The target is a DUF2288 domain-containing protein from Pseudomonadota.

Target sequence: MQDEFKSLRDKLHAEFAQVDWKEIERFFSRGMLINVSKELDLLAVAEAMANDDRKSVQFWIDSGGVARMTDDIALDFARRQPALWAVVVAPWILVQERIIH

Starting nanobody, numbered sequentially along the chain: QVQLVESGGGSVQAGGSLRLSCAASGTTLSDAWVGWFRQAPGKEREGVAALNDGLGKTYYADSVKGRFTVSLDNAKNTVYLQMNSLKPEDTALYYCAALIDPSDSLNVWSAFDYWGQGTQVTVSA

Modelled complex:
Amino acid sequence: MQDEFKSLRDKLHAEFAQVDWKEIERFFSRGMLINVSKELDLLAVAEAMANDDRKSVQFWIDSGGVARMTDDIALDFARRQPALWAVVVAPWILVQERIIH
Amino acid sequence: QVQLVESGGGSVQAGGSLRLSCAASGTTLSDAWVGWFRQAPGKEREGVAALNDGLGKTYYADSVKGRFTVSLDNAKNTVYLQMNSLKPEDTALYYCAALIDPSDSLNVWSAFDYWGQGTQVTVSA
């Protein structure tokens, strides 16, 4: 029995955008924001999720690199307003703070 | 409680049009994923269209792209599927579905939470 969202992912195109926290804040309360660790390649994570690569995604979840955004991170983003990358992989919005050196 | 009620199904000849409606109660759809799925006899259920109005995102199956349009009327809390240029292969039971509470299942790929009872669409040659 297939996950119903999987049948729609074949039509998804990853769309990366730099966003302000205010643009995505309302989706935090709906549980849709996924934090992606700064050490991970956001494109690789998005592609794996879009292609239903459950093994890779589970590995990142288990290691803490991909996780539902916590209250602490959301508050930090609201206060600091850092540069954020976002990409929609339905039903999720993957969010990563951009490190600028 | 969250309920989804479909309407607008029926019989139509090929080339015709139908508009399906899905009225939601117990929740709002404006920032939720809401979609239309269909199941023909002897086939697996497939996604037809999905919308998250708050994100401004819509998605369509290749087989319906250009013919079907999904939209949301926030005031009526109702999602629509406009089906034009219908073909016999569009014959199926059509379901509305919504994903409202994804809160516990990141490490499990969640299905949509809530489903309507379905409305039949039959397209004759």
């Amino acid at each position: 029995m297939q996950d119903e969202f999987k049948s729609l992912r074949d039509k998804l195109h990853a769309e990366f955008a730099q966003v302000d926290w205010k643009e995505i804040e309302r989706f935090f309360s709906r549980g849709m924001l996924i934090n992606v660790s700064k050490e991970l390649d956001l494109l690789a994570v998005a592609e794996a999720m879009a292609n239903d690569d459950r093994k890779s995604v589970q590995f990142w979840i288990d290691s803490g690199g991909v996780a539902r955004m916590t209250d602490d991170i959301a508050l930090d983003f609201a206060r600091r307003q850092p540069a954020l990358w976002a990409v929609v992989v339905a039903p999720w919005i993957l969010v990563q703070e951009r490190i600028i050196h | 409680q969250v309920q989804l009620v479909e309407s607008g199904g029926g019989s139509v000849q090929a080339g015709g049009s139908l508009r399906l409606s899905c009225a939601a109660s117990g929740t709002t759809l404006s920032d939720a994923w809401v979609g239309w799925f269909r199941q023909a006899p002897g086939k697996e259920r497939e996604g037809v269209a999905a919308l998250n109005d708050g994100l401004g995102k819509t998605y369509y199956a290749d087989s319906v792209k250009g013919r079907f349009t999904v939209s949301l009327d926030n005031a009526k809390n109702t999602v629509y599927l406009q089906m034009n240029s219908l073909k016999p292969e569009d014959t199926a039971l059509y379901y509305c579905a919504a994903l409202i509470d994804p809160s516990d299942s990141l490490n499990v790929w969640s299905a949509f939470d809530y489903w309507g009872q379905g409305t039949q669409v039959t397209v004759s040659a």

All structures and changes in binding described here come from computation, not experiment.

Trial 1. What happens when the binder takes D31Y in CDR1 and L99Y in CDR3?

Result: Predicted affinity decreases sharply, and the starting design remains the incumbent, the best so far. Binder D31 forms a salt bridge with target R26 and rests against R26, F27 and R30, while binder L99 meets target F5 and P91. The variant cannot be placed reliably. Lost charge or added bulk could be responsible, but the two mutations are not separated.

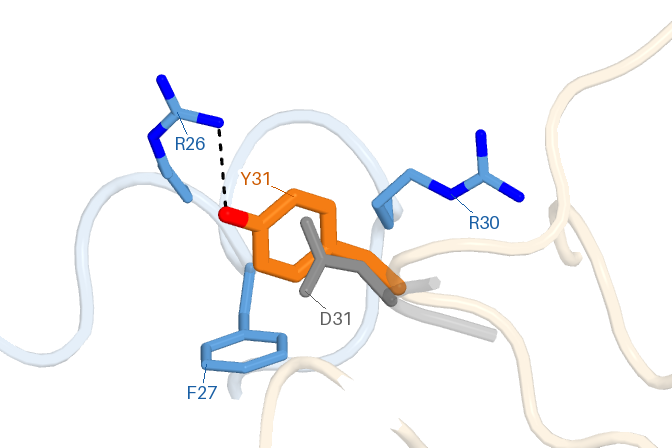
D31Y is shown with the old side chain in gray, the new one in orange and target R26, F27 and R30 in blue. The close-ups each come from a single predicted structure, whose polar contacts are dashed; some don't hold up in repeat predictions, and the text doesn't count them.

Trial 2. How does the binder fare with G54D in CDR2?

Result: The mutation is predicted to diminish binding and is dropped. The backbone of binder G54 hydrogen-bonds to target R26. Aspartate might seem a natural partner for arginine, but no dependable binding pose emerges. The loop may need a backbone shape that glycine adopts more easily.

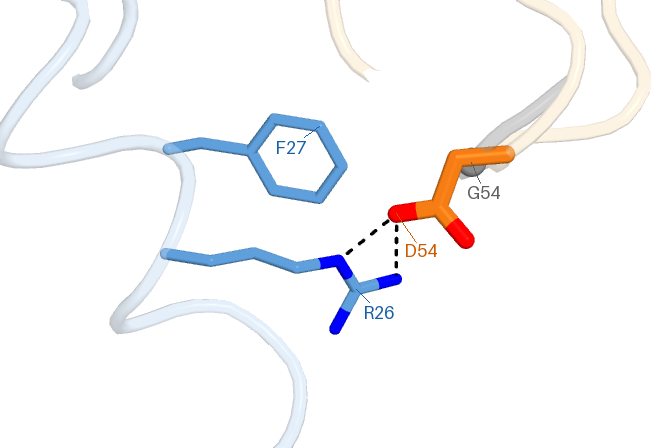
G54D is shown beside target R26 and F27.

Trial 3. What follows from pairing D31S in CDR1 with N107Y in CDR3?

Result: The pair is predicted to be very damaging, so the incumbent stays. Serine cannot reproduce the salt bridge from binder D31 to target R26, and tyrosine adds a large ring where binder N107 only grazes target Q58 and I61. Either could matter, and the new contacts are uncertain.

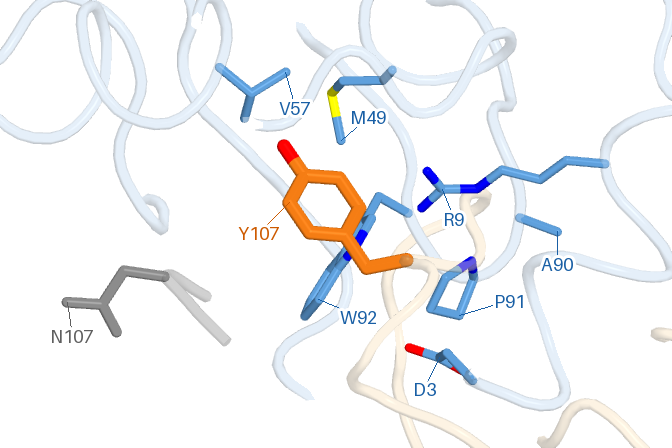
N107Y is shown with the variant overlaid on the earlier pose, alongside target D3, R9, M49, V57, A90, P91 and W92.

Trial 4. What do A32G in CDR1 and I100F in CDR3 do together?

Result: Predicted affinity decreases greatly, and neither is kept. Both original binder residues lightly touch target R30, and the variant has no trustworthy pose. Glycine may loosen CDR1, or phenylalanine may crowd its neighbours, but such faint contacts do not explain the loss.

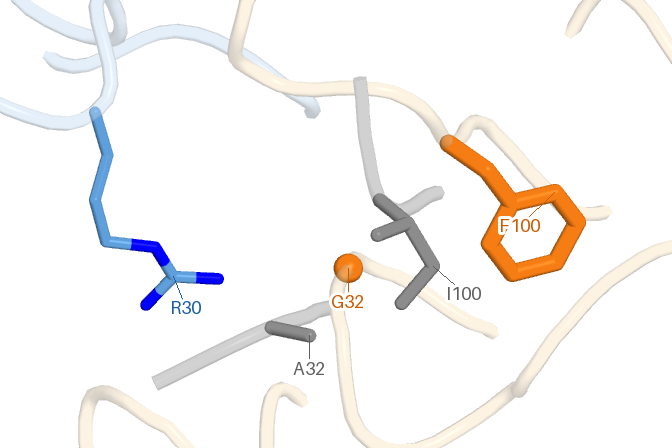
A32G and I100F are shown with target R30.

Trial 5. How does N52H in CDR2 affect binding?

Result: It is predicted to diminish binding severely and is discarded. Binder N52 just reaches target F27 and M32. With histidine, the model cannot settle on a placement. One possibility is that the small amide supports the shape of CDR2 in a way the ring cannot.

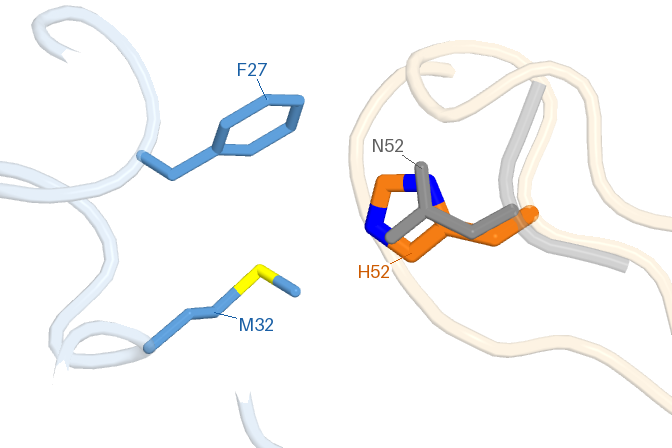
N52H is shown near target F27 and M32.

Trial 6. What is the effect of A50N in CDR2?

Result: A large decrease in affinity is predicted, leaving the incumbent in place. Binder A50 makes only glancing contact with target L8. Asparagine is larger and more polar and may fit poorly in the space alanine occupies, though there is no reliable pose to confirm this.

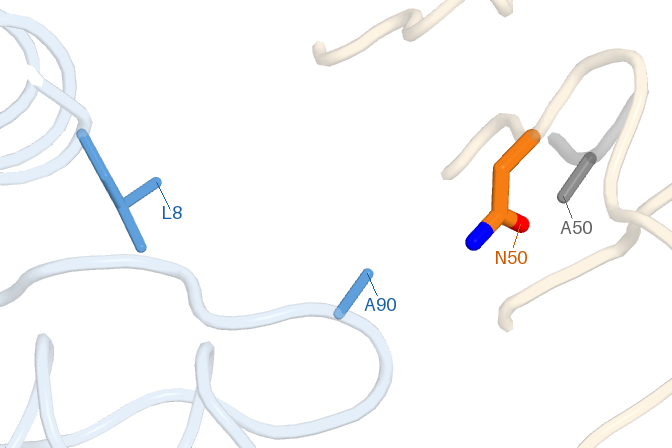
A50N is shown with target L8 and A90.

Trial 7. How do two conservative mutations, L55I in CDR2 and F112Y in CDR3, fare?

Result: Together they are predicted to be highly damaging, and both are dropped. Binder L55 nestles against the hydrophobic target residues F27, V88 and I93, and binder F112 lies against target F5. The variant's contacts are unresolved. Moving a branch point or adding a hydroxyl could upset nonpolar packing, but neither mutation can be blamed alone.

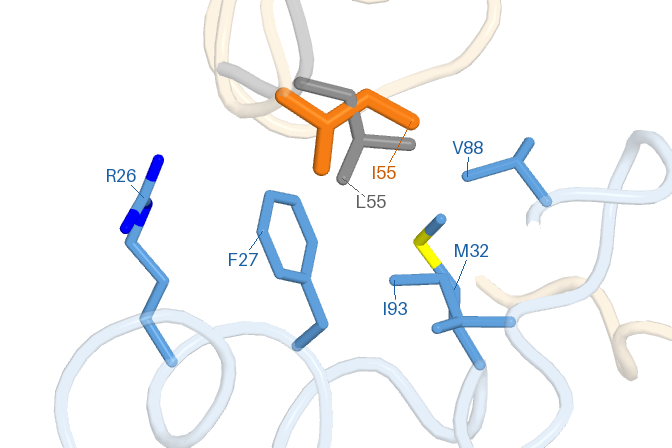
L55I is shown with the variant superimposed on the earlier pose, among target R26, F27, M32, V88 and I93.

Trial 8. What does N52Y, an aromatic substitution in CDR2, do?

Result: Predicted affinity decreases steeply, so asparagine stays. Tyrosine could in principle build on the light contact that binder N52 makes with target F27 and M32, yet no convincing complex forms in the model. As with histidine, a ring may disrupt the local structure.

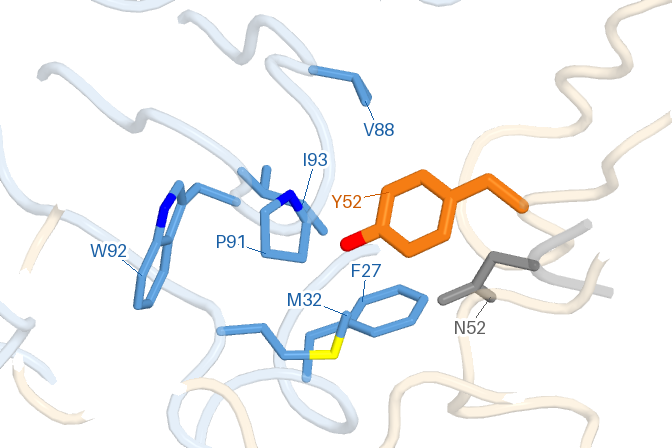
N52Y is shown among target F27, M32, V88, P91, W92 and I93.

Trial 9. What happens when A50G removes a methyl group from CDR2?

Result: The mutation is predicted to be damaging and is not kept. Binder A50 scarcely touches target L8, and the glycine variant's position is uncertain. Since asparagine also loses, alanine may offer a useful balance, filling a small space while restraining the backbone.

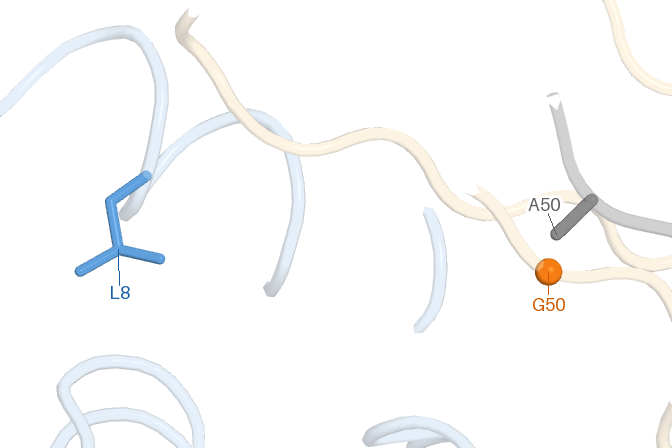
A50G is shown beside target L8.

Trial 10. How does the binder respond to G54N in CDR2?

Result: Binding is predicted to diminish greatly, and the incumbent stands. Without a dependable pose, the fate of the backbone hydrogen bond from binder G54 to target R26 is unknown. Asparagine often replaces glycine in turns, but here even that side chain seems hard to accommodate.

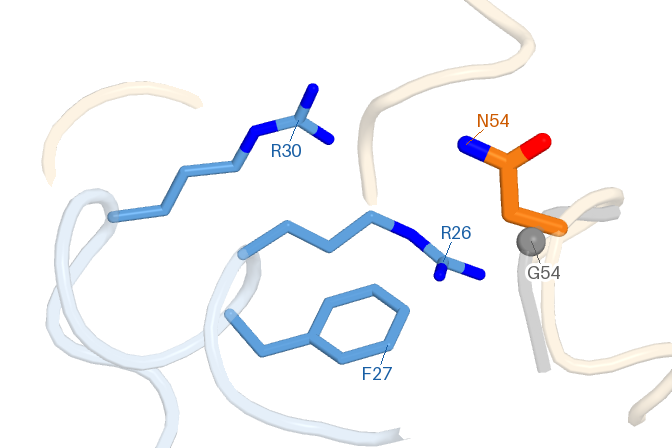
G54N is shown with target R26, F27 and R30.

Trial 11. What about G54L, a hydrophobic option at the same position?

Result: This is predicted to be severely damaging and is discarded. The variant again lacks a credible placement. Acidic, neutral polar and hydrophobic replacements all lose, suggesting that glycine's small size or flexibility lets the binder's backbone meet target R26. Aspartate costs least, perhaps because its charge partly compensates.

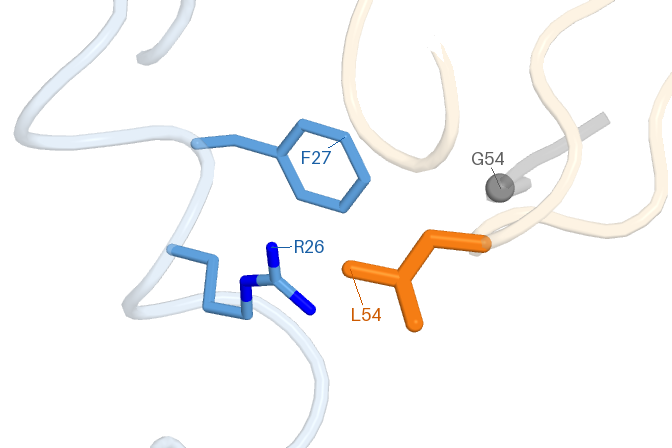
G54L is shown beside target R26 and F27.

Trial 12. What comes of I100S in CDR3?

Result: Predicted affinity decreases by a wide margin, so the incumbent is unchanged. Binder I100 only brushes target R30, and the serine variant cannot be positioned with confidence. So large a loss suggests that the hydrophobic side chain mainly supports the binder's own loop.

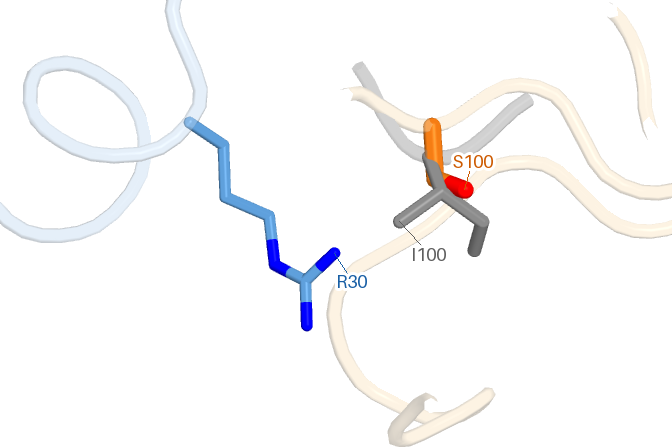
I100S is shown near target R30, with the variant overlaid on the earlier pose.

Trial 13. How does S103Y in CDR3 fare?

Result: It is predicted to diminish binding sharply and is dropped. Binder S103 hydrogen-bonds to target R68 through its backbone. Tyrosine has the same backbone groups, but its bulk may displace the loop. The modelled complex is too uncertain to tell.

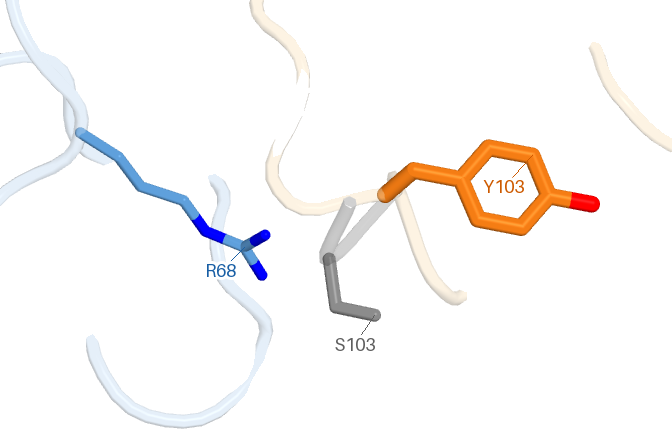
S103Y is shown with target R68.

Trial 14. What is the effect of I100L in CDR3?

Result: Predicted affinity increases, and the I100L variant becomes the incumbent. Leucine, like isoleucine, only brushes target R30, so the new contacts lie elsewhere. Binder Y59 packs against target A90, binder S110 hydrogen-bonds to target D3, and the backbone of binder F112 hydrogen-bonds to target E4. Leucine may preserve the hydrophobic support that serine lacks, with a shape that seats the loop better.

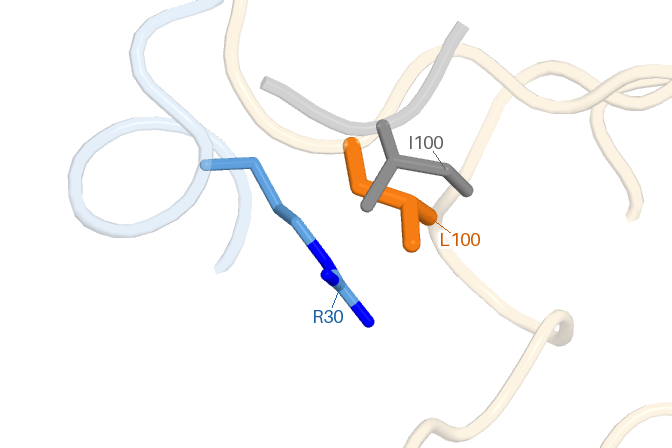
I100L is shown beside target R30.

Trial 15. What happens when V108L in CDR3 is added to I100L?

Result: The mutation is predicted to boost binding and joins the incumbent. Binder V108 hardly reaches target M1, whereas L108 sits against target A90 and P91 in a shifted pose. Binder S105 gains a backbone hydrogen bond to target W92, and binder L106 now meets target M49 and D52. In exchange, binder W33 leaves target F5, while target E4 loses its packing with binder F37 and its salt bridge with binder R45. The longer side chain plausibly suits the nonpolar patch, although the benefit may come from the whole rearrangement.

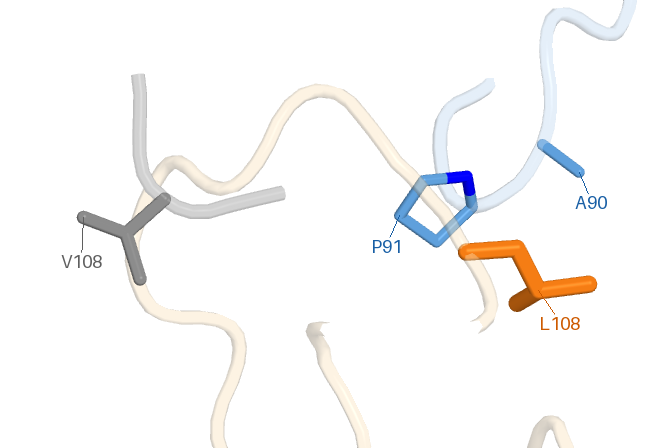
V108L is shown with target A90 and P91, the old binder overlaid on the new pose.

Trial 16. What do S30E in CDR1 and D104G in CDR3 do to this incumbent?

Result: The pair is predicted to be advantageous, and both are carried forward. Binder position 30 has no persistent target contact as either serine or glutamate. Binder D104 forms a salt bridge with target R68, whereas G104 only skims target R68 and W92. These contacts do not explain the gain. Glycine might relax the loop, or glutamate might attract the target's arginines from a distance, but neither mutation is tested alone.

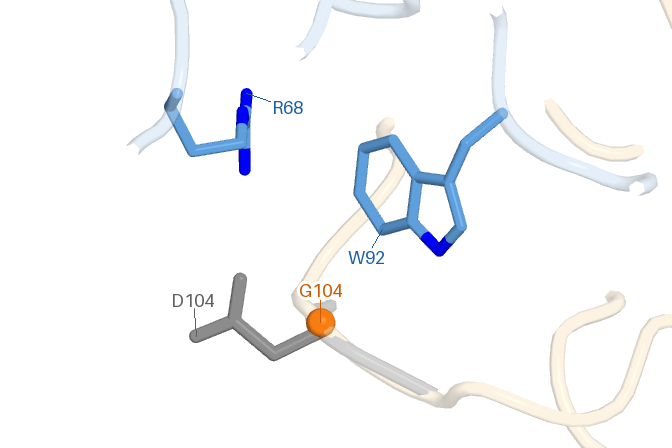
D104G is shown near target R68 and W92.

Trial 17. How does the incumbent respond to N52L in CDR2?

Result: Predicted affinity decreases greatly, and the mutation is rejected. Where binder N52 lightly touches target F27 and M32, leucine packs against both and against target I93. The pose shifts, bringing binder W33 onto target M32 and V88, and binder P102 onto target M32. However, target R30 loses a hydrogen bond from binder T28 and its packing with binder A32, and binder L55 parts from target V88. The added hydrophobic contact seems to come at the expense of the surrounding fit.

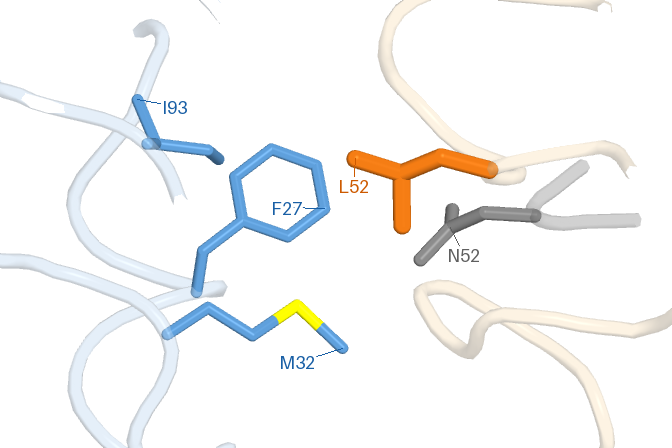
N52L is shown with target F27, M32 and I93.

The best design overall is the one from trial 16, carrying S30E, I100L, D104G and V108L. Its predicted affinity is far higher than that of the starting design, and its interface is modelled with confidence.

Final sequence: QVQLVESGGGSVQAGGSLRLSCAASGTTLEDAWVGWFRQAPGKEREGVAALNDGLGKTYYADSVKGRFTVSLDNAKNTVYLQMNSLKPEDTALYYCAALLDPSGSLNLWSAFDYWGQGTQVTVSA

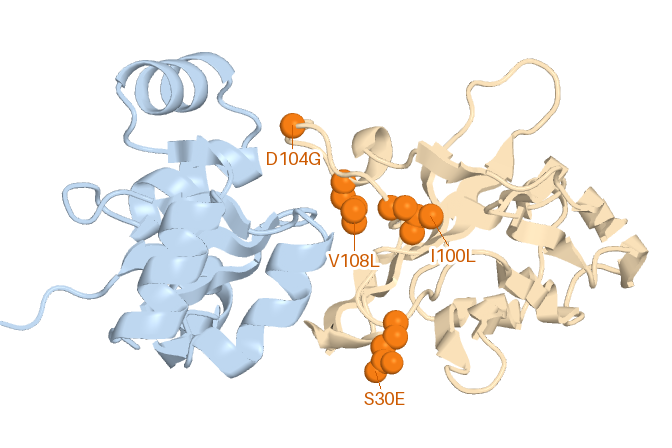
The final complex is shown with the target in pale blue, the binder in pale orange and the side chains that differ from the start as orange spheres.

The predictions favor a binder that covers the target's nonpolar surface around A90 and P91 with aromatic and aliphatic side chains, here W33, Y59, L99 and L108. Binder W33 also hydrogen-bonds to the backbone of target P91. Binder L55 covers target F27, V88 and I93, binder P102 meets target G31 and W92, and binder L106 reaches target M49, D52 and V57.

They also favor polar partners for several charged target residues: acidic D31 on the binder for target R26, basic K57 for target E15, and hydrogen-bonding T28 for target R30. The backbones of binder G54, P102 and S105 bond to target R26, R68 and W92, respectively. Not every salt bridge needs preserving, since predicted binding improves when D104G, accompanied by S30E, removes one.

Where binder side chains make little contact, the preferred residues are alanine at 50, asparagine at 52, glycine at 54 and leucine at 100, probably for the sake of loop shape. The predictions argue against asparagine or glycine at 50, rings or leucine at 52, a side chain at 54, serine at 100 and tyrosine at 103. Mutations at binder D31, A32, L55, L99, N107 and F112 lose only as members of pairs, so they call for caution, though their individual costs remain unknown.